A tryptophan on a helix is the landmark of this site, offering a broad aromatic ring on a surface rich in arginine and lysine. It belongs to the target, the ribonuclease P protein component from a Deltaproteobacteria bacterium.

Target sequence: MPVAVRPRQGLPASCRLRNSREYAQAWRQGQRCNTANFIVIALTGSATGARLGITVSRKVGNAVCRNRLKRWIREFFRVHRVAINSGVDLSIVARPGAAGLVHGQLEQELHEALRRLKVYGDA

Starting minibinder, 83 residues: EEESEEERDDKLLRPVIEEAREIIRKGEDSEYARQFLKSAGLYAKIVADDDEVPEELRKEVKKVLKKIRAYRAYLALRRNGYQ

The predicted pose of the binder on its target:
């Protein structure tokens, strides 16, 4: 399927963690990094290509805030996916402080988390 | 056909609290256990503080969170070497 540049926030189903079993596998078997505003879990060797699961509890904010954060996290993932090792499942949980982030701060924080998790290529 | 799984905390919550309970029940003291419980505690606190979570579930999560915090405190004392 030809993929033109898709700057939007939607990810194909093949790039998402889809059910409780996939989330559980990542959390039980993956490596984890807790940042000021996120819990980031990475599991290698589970699928072709990188996949993403996002959890934003209602405690983090209202629907507008939660959708904004999900959009920013998906955008971060899309931009960096080419650099992420194949077969990496990422689970990202937003902590309440994430509601106060601007986009650049979110990107920097998640980027550093992925560096610490050593999930970028050439690891 | 699919609801956003990111908006359904049930998919992540149950596996996380079950694994946390297992780690604590076994008395596991490994780097895995320490890191898992740190992340699980952070997530459990978010859910425990969420007034929109059904009360029965919040009570269950609060009970597990209390156990996580107590066990992590115990592990922290051992890590720091205090006698």
């Amino acid at each position: 399927m030809p993929v033109a540049v898709r700057p939007r926030q939607g990810l194909p189903a093949s790039c998402r963690l889809r059910n409780s079993r996939e989330y559980a596998q990542a959390w039980r078997q993956g490596q984890r990094c807790n940042t000021a505003n996120f819990i980031v879990i990475a599991l290698t060797g589970s699928a072709t290509g990188a996949r993403l699961g996002i959890t934003v509890s209602r405690k983090v904010g209202n629907a507008v805030c939660r959708n904004r954060l999900k959009r920013w996290i998906r955008e971060f993932f899309r931009v960096h996916r080419v650099a992420i090792n194949s077969g990496v499942d990422l689970s990202i949980v937003a902590r309440p402080g994430a509601a106060g982030l601007v986009h650049g701060q979110l990107e920097q924080e998640l980027h550093e988390a992925l560096r610490r998790l050593k999930v970028y290529g050439d690891a | 056909e699919e609801e956003s799984e990111e908006e359904r905390d049930d998919k992540l919550l149950r596996p996380v609290i079950e694994e946390a309970r297992e780690i604590i029940r076994k008395g596991e003291d490994s780097e895995y256990a320490r890191q898992f419980l740190k992340s699980a505690g952070l997530y459990a606190k978010i859910v425990a503080d969420d007034d929109e979570v059904p009360e029965e579930l919040r009570k269950e999560v609060k009970k597990v969170l209390k156990k996580i915090r107590a066990y992590r405190a115990y592990l922290a004392l051992r890590r720091n070497g205090y006698q």

All structures and binding outcomes here are computed predictions, and none comes from an experiment.

That tryptophan is target W27. The starting binder meets it with L12 and V16 from its first helix, and with F36 and S39 from its second. Further along the second helix, L42 and Y43 lie against the target's strands, and the following loop brings acidic side chains to target R58 and K59. Each mutant is made from, and compared with, the best design so far, called the template.

## S39Q/L42E

Swapping these two residues of the binder's second helix is computed to be strongly unfavorable. In the template, S39 rests against target W27 and hydrogen bonds to target N34, while L42 fits against target N34, I39 and R95. The mutant cannot be placed reliably on the target. Glutamine may be too long for the serine's spot, and glutamate may be a poor substitute for leucine's nonpolar surface even with an arginine nearby, but their effects cannot be separated.

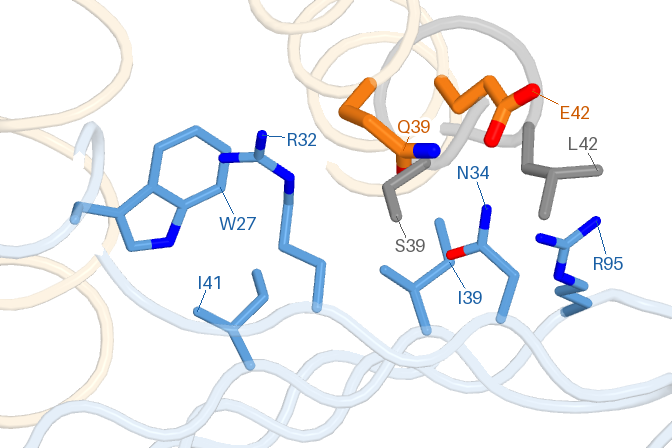
S39Q/L42E, with old side chains in gray, new ones in orange, and target residues including W27, N34, I39 and R95 in blue. These views use one predicted model apiece and draw its polar contacts as dashes; the text follows the consensus of the predictions, so the two can differ.

## D9F

D9F, in the first helix, is computed to be unfavorable by a wide margin. The aspartate only grazes target T55 and S57, yet with phenylalanine there the prediction finds no convincing complex. Such light contacts do not explain the loss, though a large nonpolar ring may not fit beside these small polar residues.

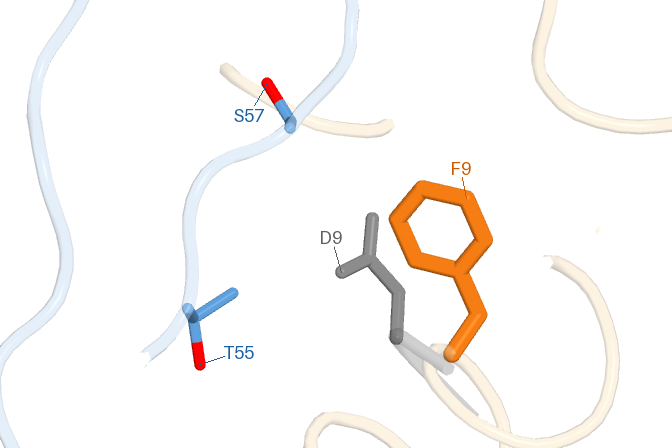
Binder swap D9F beside target T55 and S57.

## D50H

The computed effect of the loop swap D50H is strongly unfavorable. Binder D50 hydrogen bonds to target S57 and lies against target R58 and K59, a natural setting for a negatively charged acceptor. With histidine, the binding mode becomes uncertain. Losing the charge, the hydrogen bond geometry or both is a plausible cause.

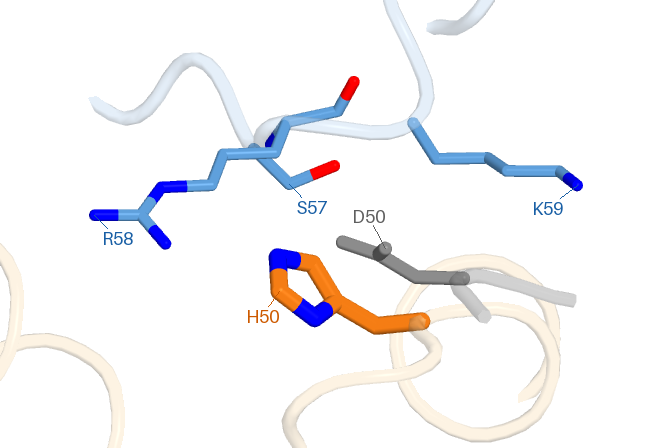
D50H with target S57, R58 and K59.

## Y32R

Y32R, in the second helix, is computed to be favorable, and this mutant becomes the template. The tyrosine leans on target R28 and hydrogen bonds to its backbone. The arginine makes only glancing contact there, while binder F36 gains contact with R28. That neighboring adjustment may contribute, but the contacts give no clear reason why a lighter touch at position 32 does better.

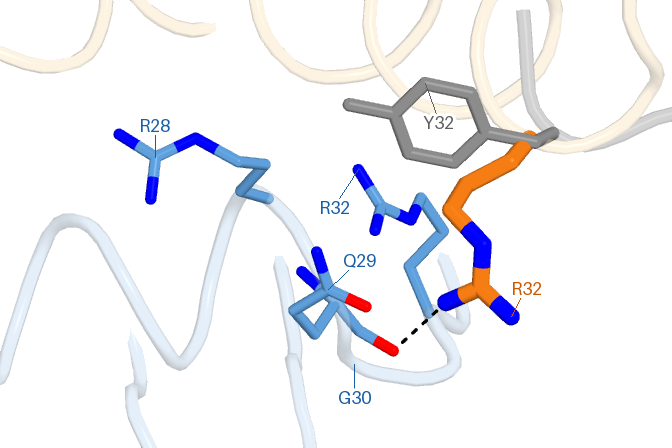
Binder swap Y32R near target R28, Q29, G30 and R32.

## V16F/R32F

Placing a phenylalanine on each of the two helices, V16F/R32F, is computed to be highly unfavorable. Template V16 sits directly against target W27, and binder R32 skims target R28. No dependable arrangement emerges for the mutant. A ring in place of the compact valine could crowd the tryptophan, although the loss of the newly adopted arginine may matter too.

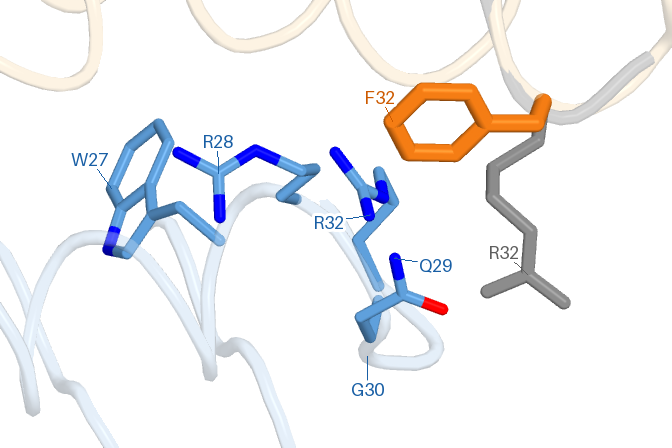
Binder swap R32F, laid onto the earlier design's pose, with target W27, R28 and R32.

## L12S

In the first helix, L12S is computed to be unfavorable. Leucine spans target Y23, W27 and T55, whereas serine reaches only Y23. Elsewhere, binder Y43 picks up contact with target W27, and binder F36 loses its contact with target R28. The likely lesson is that these target aromatics need a sizable nonpolar partner, which a short hydroxyl side chain cannot provide.

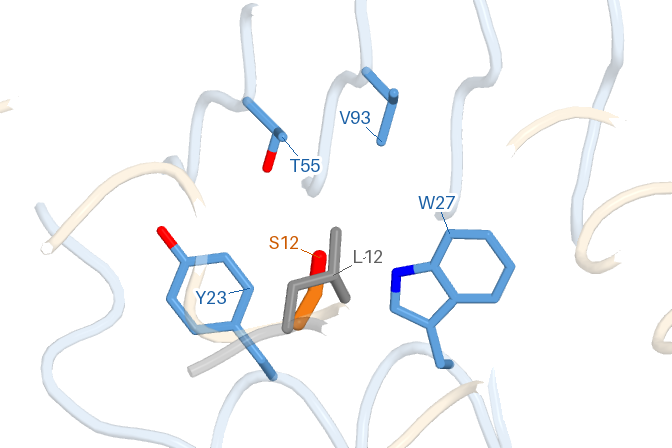
L12S among target Y23, W27, T55 and V93.

## E19D/S39W

Together, E19D and S39W are computed to be very unfavorable. In the template, E19 on the first helix lies against target R28, and S39 sits by target W27 and N34. The mutant has no trustworthy placement. Aspartate keeps the charge but shortens the reach, while tryptophan puts the largest side chain where a very small one fits. Either could be responsible.

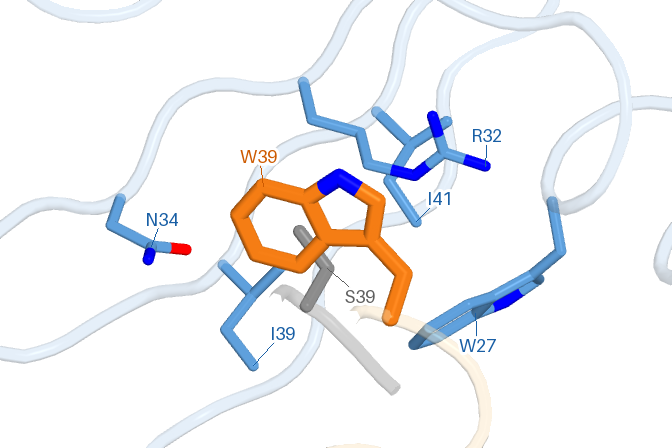
The S39W swap with target W27, R32, N34 and I39.

## F36W

Enlarging a second-helix ring with F36W comes out unfavorable in the computation. Phenylalanine contacts target W27 and R28, and tryptophan keeps both while adding target R32.

The first helix's contacts change as well. Binder E3 gains a hydrogen bond to the backbone of target S20, and binder R8 meets target N19 and S20. However, binder K11 loses hydrogen bonds to target R18 and S20, and binder L12 loses touch with target T55. The bigger ring may alter how the whole binder sits, offsetting its local gain.

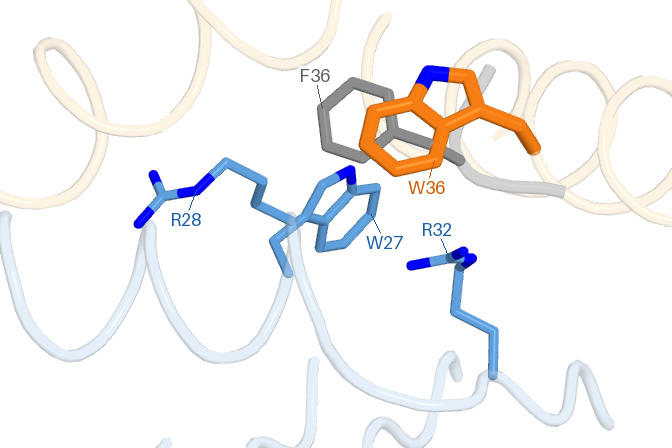
F36W next to target W27, R28 and R32.

## S39D

On its own, S39D is computed to be strongly unfavorable. Serine touches target W27 and hydrogen bonds to target N34, and with aspartate the complex is no longer predicted with confidence. This single swap shows that position 39 is sensitive in its own right. A carboxylate is larger than a hydroxyl and costlier to strip of water, which probably suits it poorly to a spot against an aromatic ring.

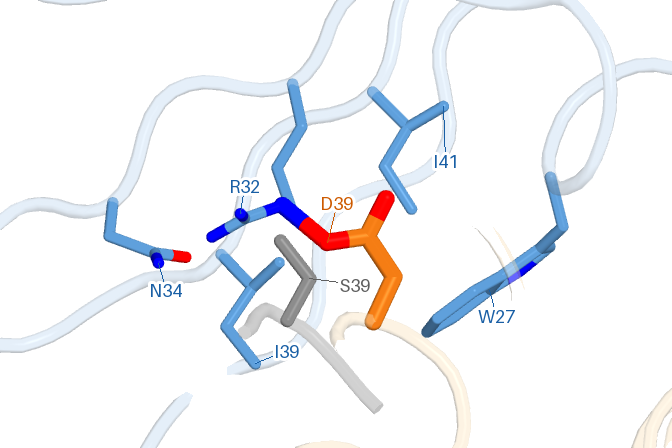
Binder swap S39D amid target W27, R32, N34 and I39.

## Y43F

Removing a hydroxyl from the second helix, Y43F, is computed to be unfavorable. Tyrosine lies against target T55 and V93. Phenylalanine retains those partners and adds target W27, while binder L12 loses contact with T55. No hydrogen bond to the target is evident for the tyrosine, so the contacts leave the hydroxyl's value unexplained.

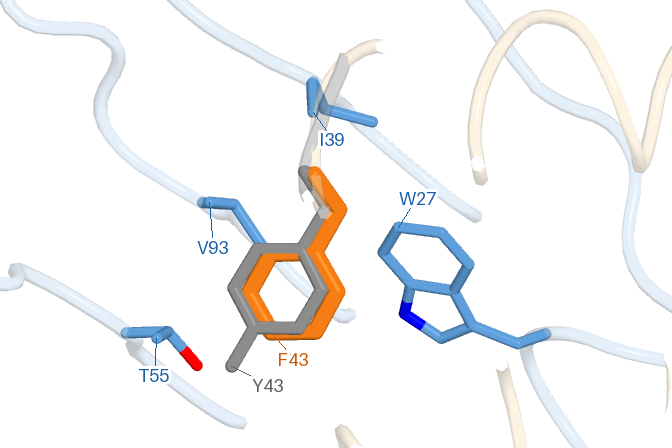
Y43F with target W27, I39, T55 and V93.

## F36W/S39K

The pair F36W/S39K has a strongly unfavorable computed effect. Both template residues touch target W27, and the mutant settles into no reliable position. Since F36W alone costs less, the lysine probably adds to the damage. It replaces the hydroxyl that bonds to target N34 with a long, positive side chain near target R32.

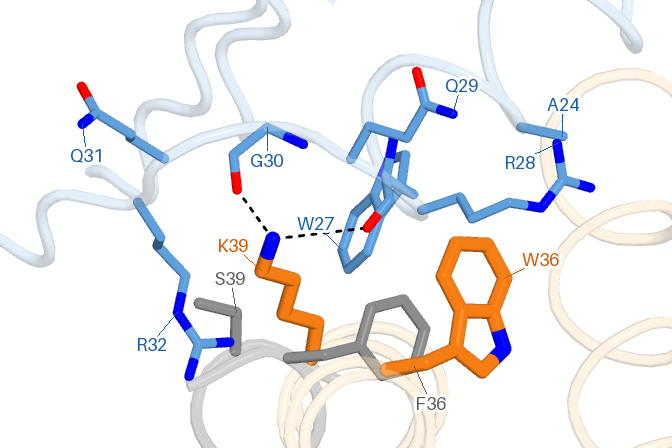
F36W/S39K alongside target A24, W27, R28 and R32.

## Q35H/V47F

Q35H/V47F, both in the second helix, is computed to be favorable, and the two swaps join Y32R in the template. Histidine 35 has less contact with target R32 than the glutamine does. Valine 47 has no consistent partner, whereas phenylalanine reaches target S57.

Further away, binder E3 gains hydrogen bonds to target S20 and binder R8 settles against it, while binder K11 gives up its hydrogen bonds and L12 leaves target T55. The added reach at position 47 is an appealing explanation, but neither swap is tested alone.

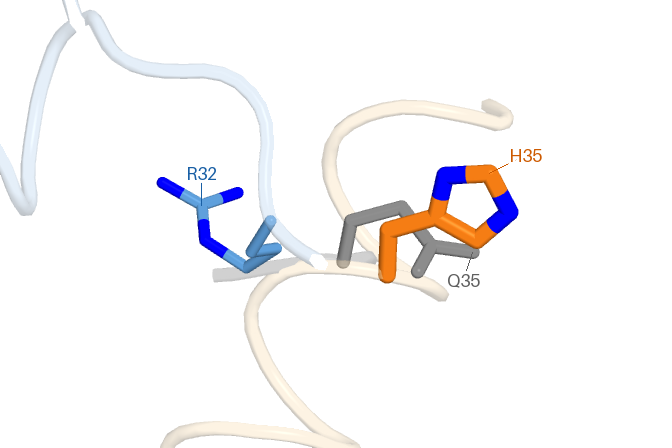
Binder swap Q35H beside target R32.

## P15F

P15F, in the first helix, is computed to be strongly favorable and is carried into the template. Proline contacts target A24, and phenylalanine extends from there to target R28. Binder E19 also regains a salt bridge with R28, and binder Y43 gains contact with target I39.

A flat ring can cover both an alanine methyl and the long side chain of an arginine, perhaps steadying R28 for the salt bridge. Replacing proline also restores a backbone NH, which may make the helix more regular.

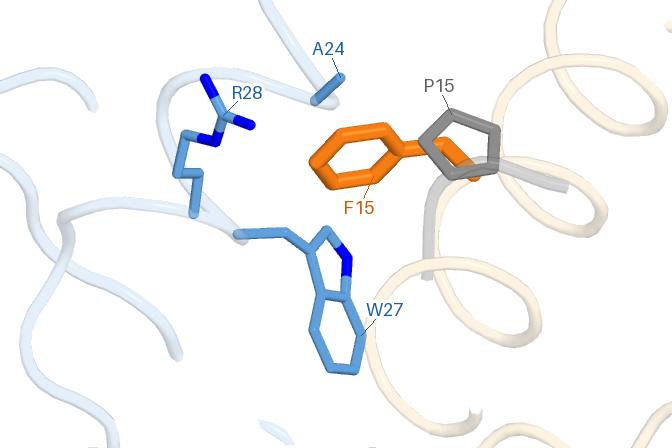
P15F with target A24, W27 and R28.

## E6D

Shortening a first-helix acid with E6D is computed to be roughly neutral, so the template keeps E6. Glutamate only brushes target R58, while aspartate forms a salt bridge with it. The new pairing brings no clear benefit, possibly because water competes well for charges at the edge of an interface.

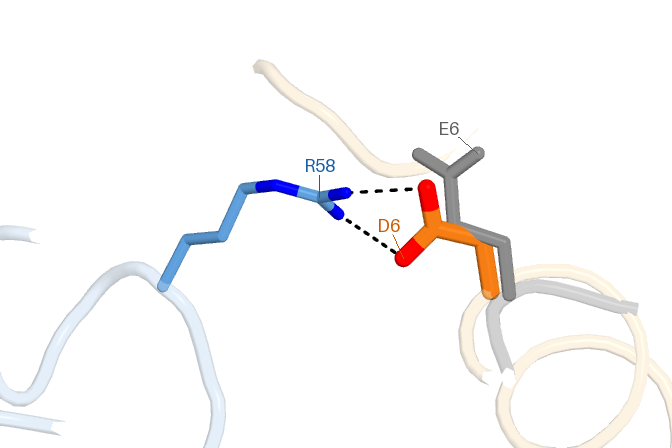
E6D near target R58.

## L12M/A40G

The computation finds L12M/A40G, one swap on each helix, unfavorable. Methionine keeps leucine's contacts with target Y23, A24 and W27 and adds target S20. Binder position 40 is only marginally in touch with W27 either way.

The losses appear elsewhere: binder R8 parts from target N19, binder Y43 from target I39, and the salt bridge between binder E19 and target R28 disappears. Methionine is more flexible than leucine and glycine tends to destabilize helices, so either might loosen the fit.

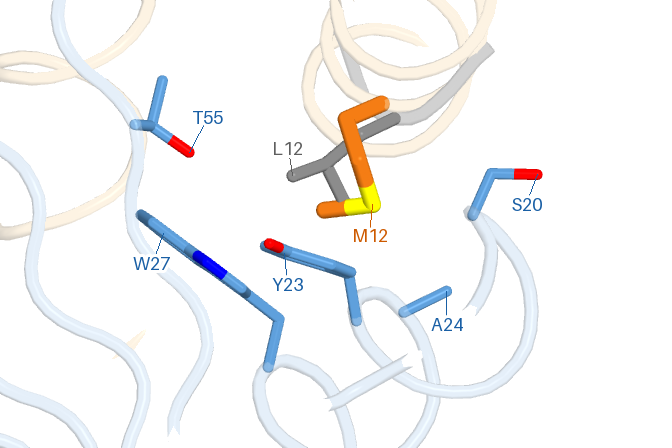
The L12M swap among target S20, Y23, A24 and W27.

## L42W/D49S

Combining L42W in the second helix with D49S in the loop is computed to be strongly unfavorable, and the template stands. Tryptophan meets the same target residues as leucine, N34, I39 and R95, and serine skims target K59 just as aspartate does. The unchanged contacts do not account for the drop. Crowding by the larger ring and the loss of a negative charge near a basic loop are both candidates.

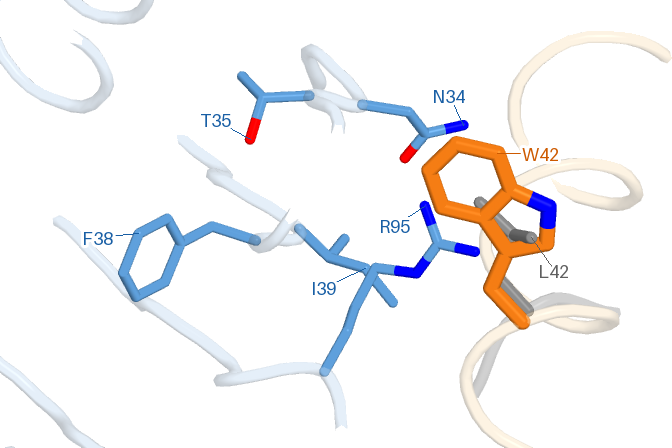
L42W against target N34, I39 and R95.

## What this target wants

The best design overall carries P15F/Y32R/Q35H/V47F. Its predicted binding is far more favorable than that of the start, and its interface is modelled with confidence.

Final sequence: EEESEEERDDKLLRFVIEEAREIIRKGEDSERARHFLKSAGLYAKIFADDDEVPEELRKEVKKVLKKIRAYRAYLALRRNGYQ

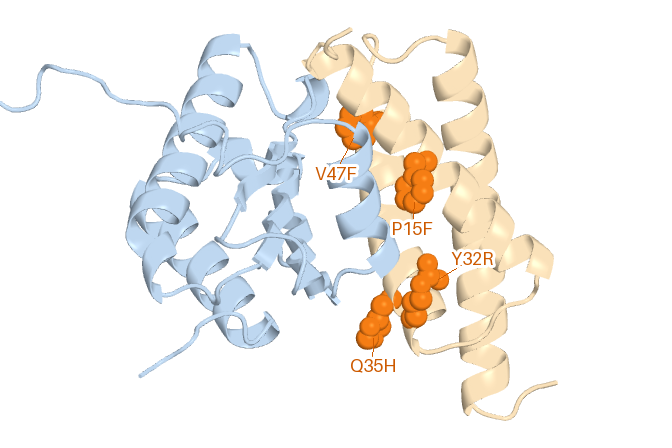
The final complex, with the target in pale blue, the binder in pale orange, and side chains that differ from the start as orange spheres.

The predictions favor a closely fitted, largely nonpolar collar around target W27, made of binder L12, V16, F36 and Y43. Even similar residues can fall short: phenylalanine is preferred to tryptophan at 36, and tyrosine to phenylalanine at 43. Binder position 39 completes the collar with a small, neutral serine that hydrogen bonds to target N34, while L42 covers the neighboring strand surface.

The clearest gain comes from an aromatic ring at binder position 15, lying across target A24 and R28. In the final model, that arginine also forms a salt bridge with binder E19, and its backbone hydrogen bonds to binder R32. At the target's S57, R58 and K59, the favored design presents the acids D50 and E52 together with F47, whose benefit is seen only in combination with H35.

The predictions argue against bulk or charge at binder position 39, a small polar residue at 12, a large ring at 9, and giving up the acid at 50. They also caution against judging a swap by its new contacts alone, since several mutants gain a local partner and fare no better overall.